Side-chain substitutions in a nanobody modelled against CoiA

The target was the competence protein CoiA from Lactobacillaceae, represented by this sequence: MLIAVHNDQLVLAENAKSDMAYYCPGCGQGVILRRGKHKITHYAHKKGNDCGFSEGETLEHLKGKKQIYQWAQKHHWNPQLEVYFPTVAQRPDILLEINGHTVAVEFQCSPLSLEKLLARNEGYRQLKIPVWWILGSPYLRNLRNKKIVQFTQIFRKQFVLLFWDVKRAQLVINQKYWRCSYSRLRYDKKTILMVSVRFS

The starting binder was a 120-residue nanobody: DVQLVESGGGLVQPGGSLRLSCAASGDIYGISTVGWYRQAPGKQRELVATIFGGGRTNYADSVKGRFTISRDNAKNTVYLQMNSLRPEDTAVYYCNAKRRYINRPSVDYWGQGTLVTVSS

The two are predicted to dock like this:
């Protein structure tokens, strides 16, 4: 987790103090601040804690999520981290506010079944919140993975895939997909430091 | 804005039961923790029960084993089932929801309260 509760405020792990008590915003139990020479500062539950909503995040996932959060701040999209929606039992990695519209961001590094993807998309549909699926480095390193196409989204009448390059802290957009022969797809790759988003 | 509306209070005899409801409406995203508080006449408001976003619950010692907090996500409603009621449970019961922000003060949302009277 990148956030925890102290004095009724959410505190980013990078801003946490070692001599303070921090609590999980999901379960209310105390969390441990973890720092390391080669790992992102984050909060972790104590061993034996059974909080399912914050368990098992990889360091790469945490790092990419923090980078996307900071990128969204530069866009003035008022990002929030790890917001829980009890009505659908879902917690997007990041929640954005763009021109008065709420957008959920799911940062996906591990494999995800089509069934689970559809269930998550249905949850966001019930909330009337559009979701952006941003794929992590494992997908970016293996563009031949046929499961990648299940994350294809439509922006401005174009099919796109969104990736976050954790190494470069950059959004990568594979866009303008079209069918050129049989089932083969072609696309234009674009690396973006800043993006303008429009809503109708 | 978030609106909380409590219901289900009333007069009940000792040993009886009541179920309180807290219906939430408005912009309720990011509200993961909901609590029931009570305030008896001439006393400070006290926490009775909490339900967290993951479904974990906490209770004040004075109500453990007698009260159960639960959530119906489809109705955006939190319940307090109160069993084996005692005269000392007489209070106005308030629903609280809290929205927390990074580096900003939290916002508390309170309902109007519902009166529970336990007397013979």
């Amino acid at each position: 987790m990148l956030i925890a509760v102290h004095n009724d405020q959410l505190v980013l792990a990078e801003n946490a103090k070692s001599d303070m008590a921090y609590y999980c915003p999901g379960c209310g139990q105390g969390v441990i601040l973890r720092r390391g020479k080669h790992k992102i500062t984050h909060y972790a539950h104590k061993k034996g804690n059974d909080c399912g909503f914050s368990e098992g995040e990889t360091l790469e996932h945490l790092k990419g999520k923090k980078q996307i959060y900071q990128w969204a701040q530069k866009h003035h999209w008022n990002p929030q981290l790890e917001v829980y929606f009890p009505t659908v039992a879902q917690r997007p990695d990041i929640l954005l506010e763009i021109n008065g519209h709420t957008v959920a961001v799911e940062f996906q590094c591990s494999p995800l079944s089509l069934e689970k993807l559809l269930a998550r998309n249905e949850g966001y549909r019930q909330l009337k919140i559009p979701v952006w699926w941003i794929l992590g480095s494992p997908y970016l390193r293996n563009l031949r993975n046929k499961k990648i196409v299940q994350f294809t989204q439509i922006f401005r009448k174009q099919f796109v895939l969104l990736f976050w390059d954790v190494k470069r802290a950059q959004l990568v957009i594979n866009q303008k997909y079209w069918r050129c022969s049989y089932s083969r797809l072609r696309y234009d790759k674009k690396t973006i430091l800043m993006v303008s988003v429009r809503f109708s | 804005d978030v609106q909380l509306v409590e219901s289900g209070g009333g007069l009940v005899q000792p040993g009886g039961s009541l179920r309180l409801s807290c219906a939430a409406s408005g912009d309720i995203y990011g509200i993961s923790t909901v609590g029931w508080y009570r305030q008896a006449p001439g006393k400070q408001r006290e926490l009775v029960a909490t339900i967290f976003g993951g479904g974990r619950t906490n209770y004040a010692d004075s109500v453990k084993g007698r009260f159960t907090i639960s959530r119906d996500n489809a109705k955006n409603t939190v319940y307090l089932q109160m069993n084996s009621l005692r005269p000392e449970d007489t209070a106005v019961y308030y629903c609280n929801a809290k929205r927390r922000y990074i580096n900003r003060p939290s916002v508390d949302y309170w309902g109007q309260g519902t009166l529970v009277t336990v007397s013979s």

The site combined a strand region of the target (Ile3 to Leu12), a loop rich in glycine and cysteine (Cys24 to Gln29), and a largely hydrophobic stretch (Gln80 to Thr87). The nanobody's CDR3 met the first, CDR2 the second, and CDR1 and nearby framework the third. All structures and binding outcomes here were computed from modelled complexes, not measured. Numbering is sequential along each chain rather than by an antibody scheme. Substituted residues always belong to the binder, and the partners they contact to the target.

The first design changed Phe52 to Met in CDR2 and Tyr101 to Phe in CDR3, and scored level with the start. Methionine covered Gly26, Cys27 and Gly28 as the ring had, suggesting that either hydrophobic group could lie against this loop. Position 101 kept its backbone hydrogen bond to Leu10, which needed no hydroxyl. The start remained the best design so far.

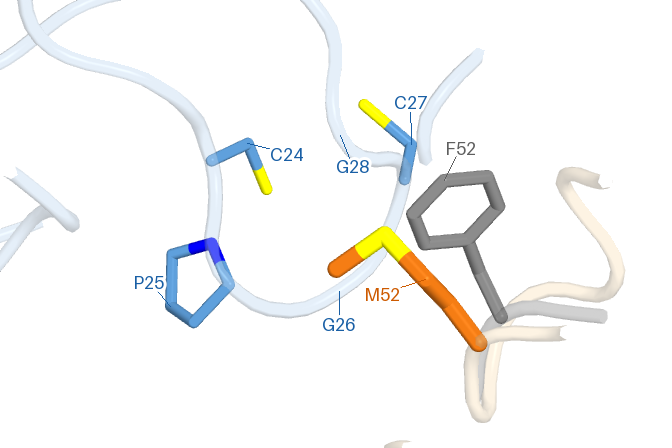
Phe52 to Met beside target residues Cys24 to Gly28, with the old side chain gray, the new one orange and the target's residues blue. Each close-up shows one of several predicted models, with close polar atoms joined by dashes; the text goes by what most predictions agree on, which may be fewer bonds.

Changing Gly30 to Lys in CDR1 and Pro105 to Arg in CDR3 left the prediction essentially unchanged. Position 30 went from grazing Val83 and Tyr84 to grazing Phe85 and the target's Thr102, while position 105 still only brushed Gln9. Neither new charge found a partner, and neither was kept.

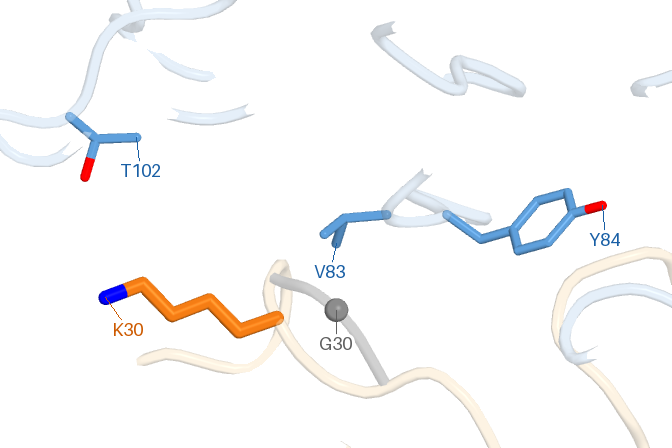
Gly30 to Lys near target Val83, Tyr84 and Thr102.

With Tyr29 to Thr in CDR1 and Gly53 to Lys in CDR2, the design scored far below the start. Tyrosine had rested against Phe85 and Leu95, and glycine had made a backbone hydrogen bond to Gly26. The variant could not be placed reliably on the target, so no new contacts were available to explain its rejection.

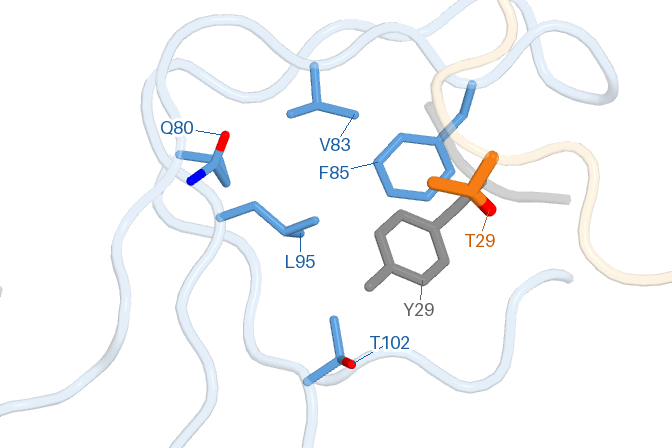
Tyr29 to Thr near target Val83, Phe85 and Leu95.

Tyr29 to Gln with Phe52 to Gln was disfavored by the calculation. Position 29 kept Phe85 but lost Leu95, and position 52 lost Gly26. Polar amides probably covered these surfaces less well than aromatic rings, though the cost could not be divided between them.

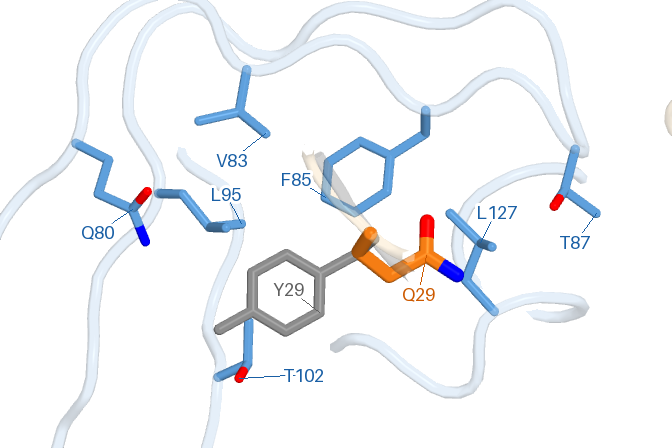
Tyr29 to Gln near target Phe85, Leu95 and Leu127.

Thr33 to Phe in CDR1 and Ser106 to Tyr in CDR3 brought no predicted gain or loss. Threonine had skimmed Pro25, whereas phenylalanine made no consistent contact, and tyrosine lay against Asp8 as serine had. The extra bulk reached nothing new, and the start was retained.

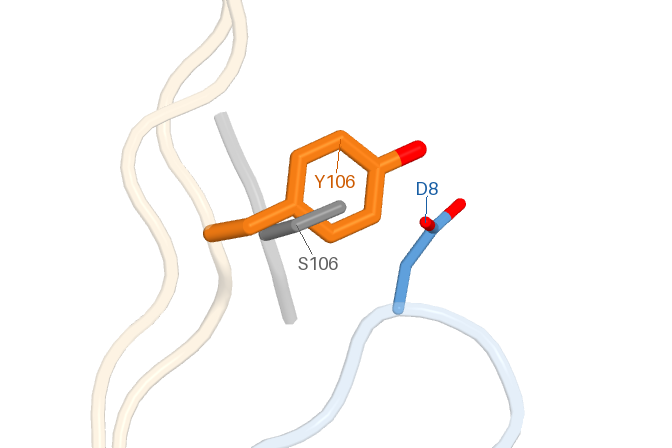
Ser106 to Tyr beside target Asp8.

The design carrying Phe52 to His and Tyr101 to Asp came out behind in the prediction. Histidine held only Cys27, losing both flanking glycines. Aspartate lost the backbone bond to Leu10, and the binder's Arg100 and Ser106 no longer fitted closely against Asp8. An added negative charge may have been unwelcome near that acidic residue, although the poorer loop coverage could also have been responsible.

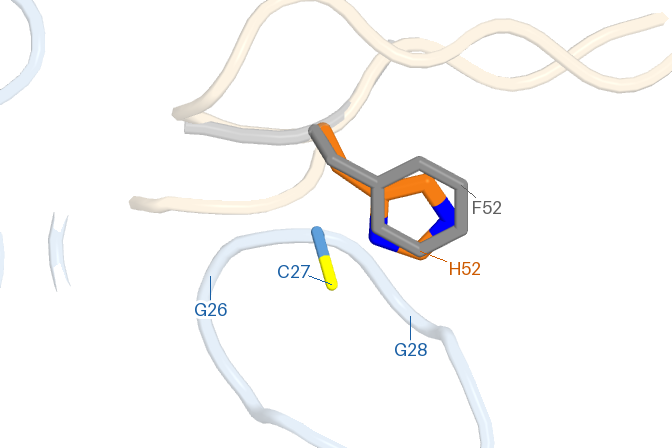
Phe52 to His beside target Gly26, Cys27 and Gly28.

When Ile102 was changed to Phe and Arg104 to Ile, both in CDR3, the modelled interface deteriorated. Isoleucine at 102 had nestled among Ile3, Leu10, Leu12 and Tyr69. Phenylalanine lost Ile3, and the neighboring binder Tyr101 lost its bond to Leu10, as though the rigid ring had displaced the loop. Position 104 stayed marginal to Gln9.

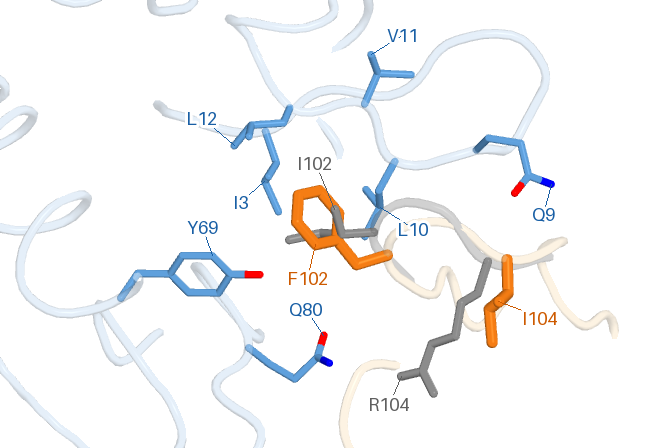
Ile102 to Phe and Arg104 to Ile near target Ile3, Gln9, Leu10, Leu12 and Tyr69.

Gly30 to His with Arg104 to Ser scored about even with the start and was set aside. Histidine reached Leu95, which glycine had not, while serine remained at the fringe of Asp8 and Gln9. The binder's Ser32 lost contact with Tyr84, possibly offsetting the gain.

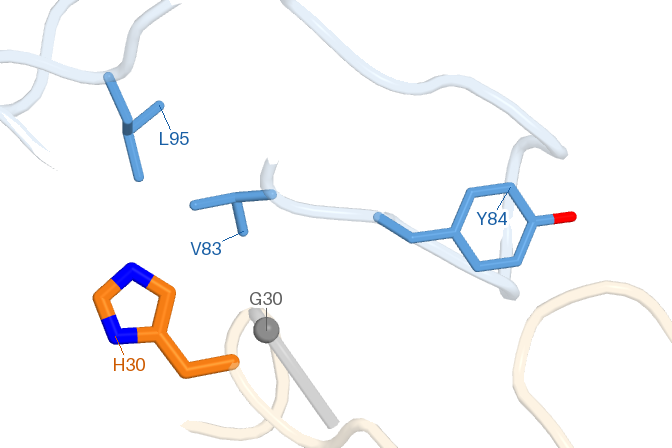
Gly30 to His near target Val83, Tyr84 and Leu95.

The calculation showed no preference between the start and a design with Tyr29 to Ser and Gly53 to Thr. Serine retained Phe85 but not Leu95. Threonine preserved the backbone bond to Gly26 and added contact with Tyr84, perhaps compensating. Neither the ring at 29 nor glycine at 53 appeared indispensable, but the pair was not adopted.

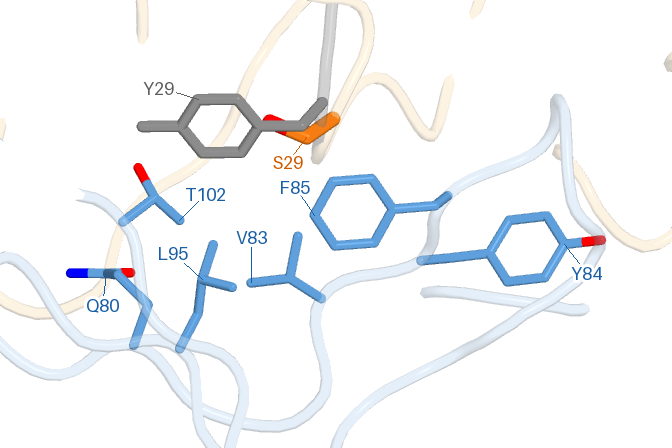
Tyr29 to Ser near target Tyr84, Phe85 and Leu95.

Ile102 to Val and Ser106 to Val also made little predicted difference. The shorter side chain at 102 gave up Ile3 and Tyr69 but held Leu10 and Leu12, and position 106 still met Asp8. The hydrophobic patch seemed to accept a smaller branched residue more readily than a ring.

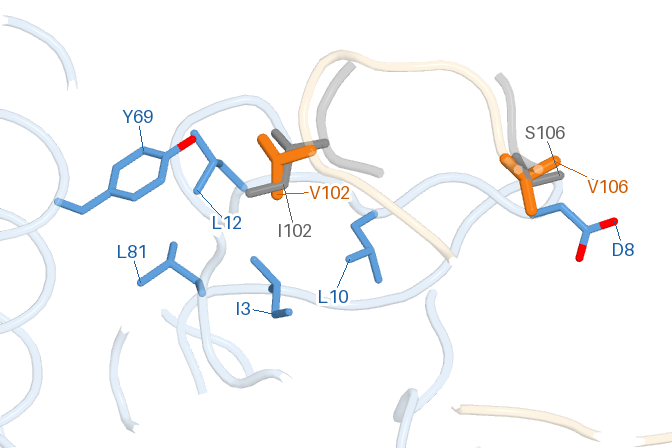
Ile102 to Val and Ser106 to Val near target Ile3, Asp8, Leu10, Leu12 and Tyr69.

Ser32 to Thr in CDR1, together with Ser106 to Tyr, scored on a par with the start. Position 32 exchanged its contact with Tyr84 for a glancing one with Pro25, and position 106 stayed against Asp8. The binder's Tyr101 and Ile102 gained contact with Gln80, without net benefit.

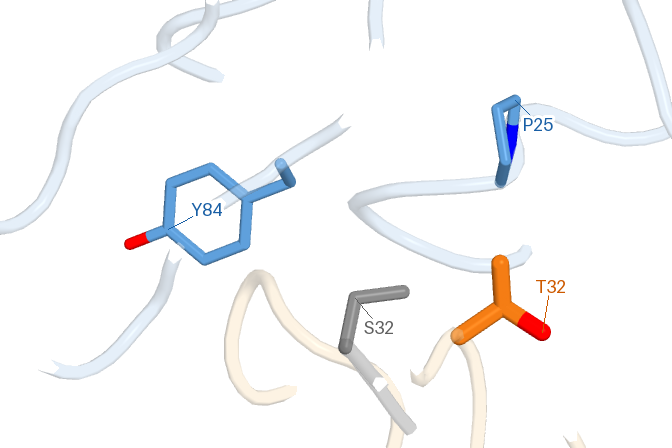
Ser32 to Thr near target Pro25 and Tyr84.

Gly53 to Leu with Ile102 to Val came out neither ahead nor behind in the prediction. Leucine kept the backbone bond to Gly26 and spread over the target's Phe53, Tyr84 and Pro86, while valine again lost Ile3 and Tyr69. There was evidently room beside CDR2, but the start remained the best design so far.

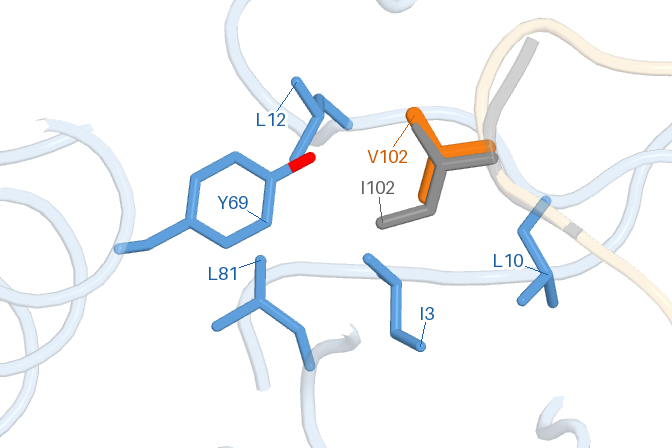
Ile102 to Val near target Ile3, Leu10, Leu12 and Tyr69.

A design with Gly53 to Lys and, in CDR3, Lys98 to Met was predicted to bind more weakly. Lysine at 53 touched Gly26 and Tyr84 but lacked the backbone bond that glycine, threonine and leucine had made. Methionine still lay against Asp8 but, being uncharged, could not form the salt bridge. Either loss might have explained the decline.

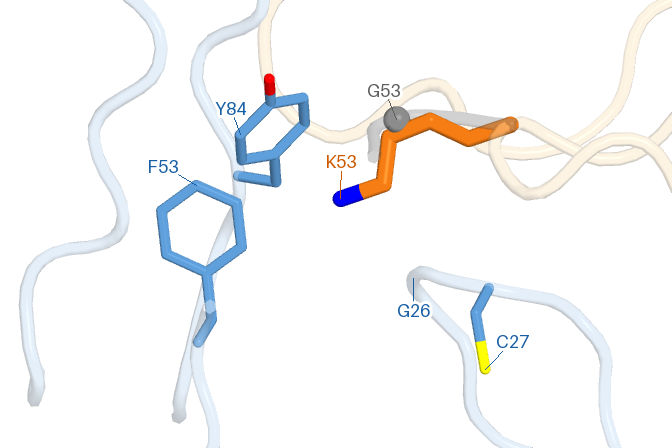
Gly53 to Lys near target Gly26, Cys27, Phe53 and Tyr84.

Thr33 to Ser with Phe52 to Ala scored below the start. Serine gave up a faint contact with Pro25, and alanine scarcely reached Gly26, leaving the loop from Gly26 to Gly28 largely uncovered. Removal of the ring was the likelier cause, since position 33 had contributed so little contact.

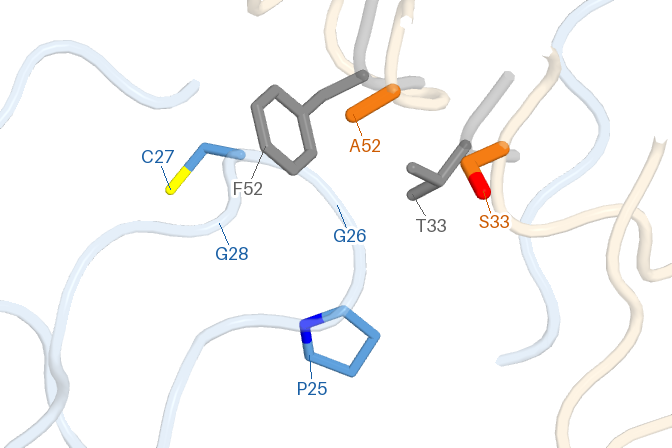
Phe52 to Ala and Thr33 to Ser beside target residues Pro25 to Gly28.

The modelled interface deteriorated with Tyr29 to Ser and, in CDR3, Arg100 to Asn. Arginine had stretched across Val5, Asp8 and Leu10 and formed a salt bridge with Asp8, whereas asparagine reached only Leu10. Serine again lost Leu95, but it had been tolerated in another pairing, which pointed tentatively to position 100.

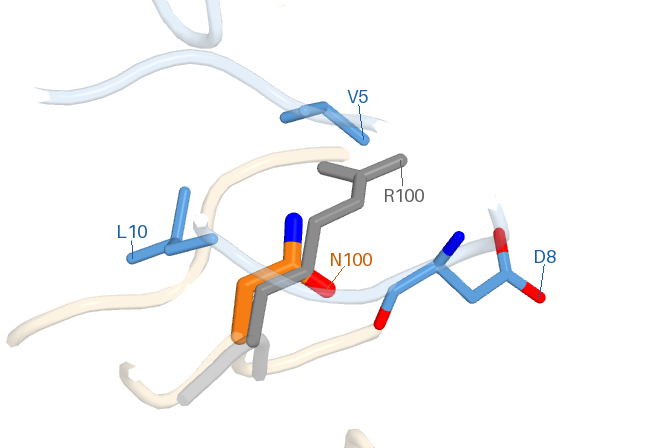
Arg100 to Asn near target Val5, Asp8 and Leu10.

Gly54 to Asn in CDR2 with Arg100 to Trp came out ahead in the prediction and became the best design so far. Glycine had only skirted Gly26 and the target's Phe53. Asparagine made a backbone hydrogen bond to Gly26 and settled against Cys27 and Phe53. Tryptophan surrendered the salt bridge but kept Val5, Asp8 and Leu10 and added Pro25, suggesting that coverage mattered more than charge there. The binder's Arg104 and Ser106 also gained hydrogen bonds to Gln9 and Asp8, respectively. The substitutions were carried forward together, and neither could be credited alone.

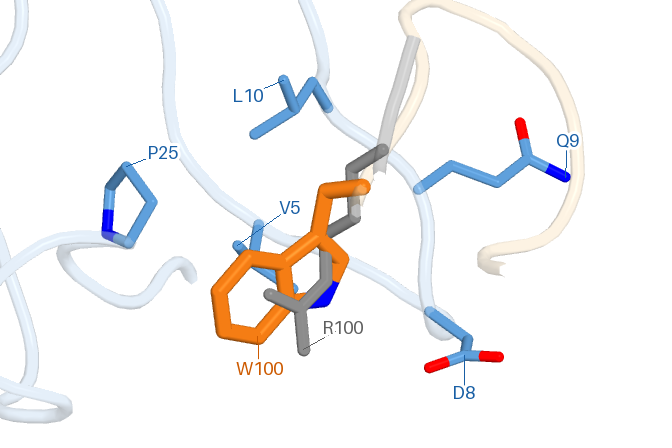
Arg100 to Trp near target Val5, Asp8, Leu10 and Pro25.

On that background, Tyr29 to Leu and Asn54 to Lys were predicted to bind more tightly, and both were kept. Leucine preserved the contact with Phe85, by then tyrosine's only close partner. Lysine retained asparagine's contacts, extended to Cys51 and Tyr84, and hydrogen-bonded to the Cys51 backbone. Its long nonpolar stem and polar tip plausibly suited that mixed surface. The binder's Gly30 and Gly53 lost backbone bonds to Tyr84 and Gly26, respectively, yet the pair was favored overall.

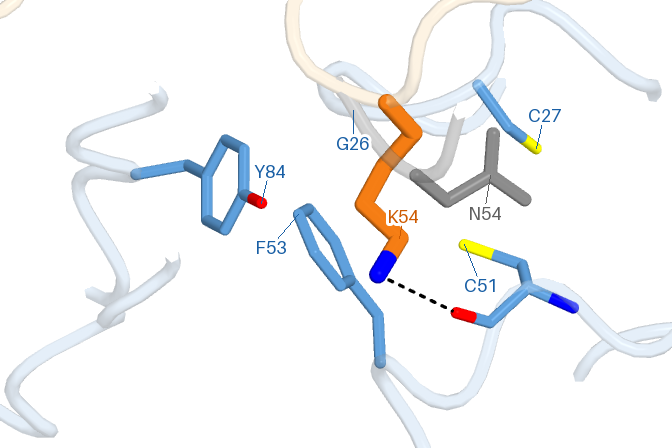
Asn54 to Lys among target Gly26, Cys27, Cys51, Phe53 and Tyr84.

This design, carrying Leu29, Lys54 and Trp100, was the best overall. It scored far above the start, although its modelled interface was only moderately confident. Its sequence was: DVQLVESGGGLVQPGGSLRLSCAASGDILGISTVGWYRQAPGKQRELVATIFGKGRTNYADSVKGRFTISRDNAKNTVYLQMNSLRPEDTAVYYCNAKRWYINRPSVDYWGQGTLVTVSS

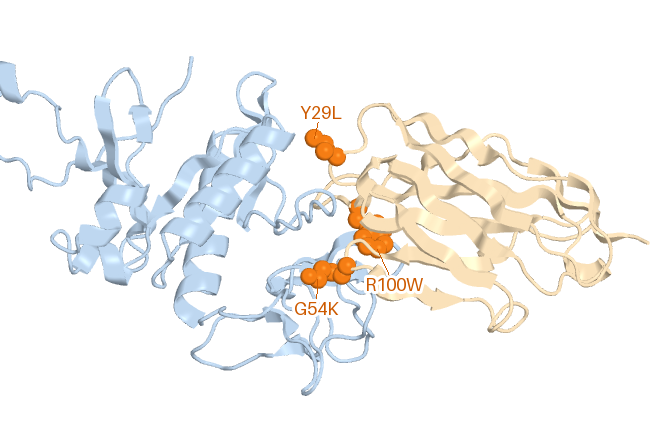
The final complex, with the target pale blue, the binder pale orange and side chains that differ from the start as orange spheres.

Taken together, the predictions favored a binder that covered the target's glycine-rich loop and its strand region at once. In CDR2, they favored a sizeable hydrophobic side chain at 52 (Phe or Met) over Gly26 to Gly28, and lysine at 54 reaching Cys51, Phe53 and Tyr84. In CDR3, they favored retaining lysine at 98 opposite Asp8, a large side chain such as tryptophan at 100 across Val5 and Leu10, and a branched aliphatic residue at 102 against Leu10 and Leu12. Leucine sufficed at 29 against Phe85, while changes at 30, 32, 105 and 106 offered no predicted advantage. Because substitutions came in pairs, the choices to avoid remained inferences: small or polar residues at 52, lysine at 53, loss of the charge at 98, a short side chain at 100, aspartate at 101 and phenylalanine at 102.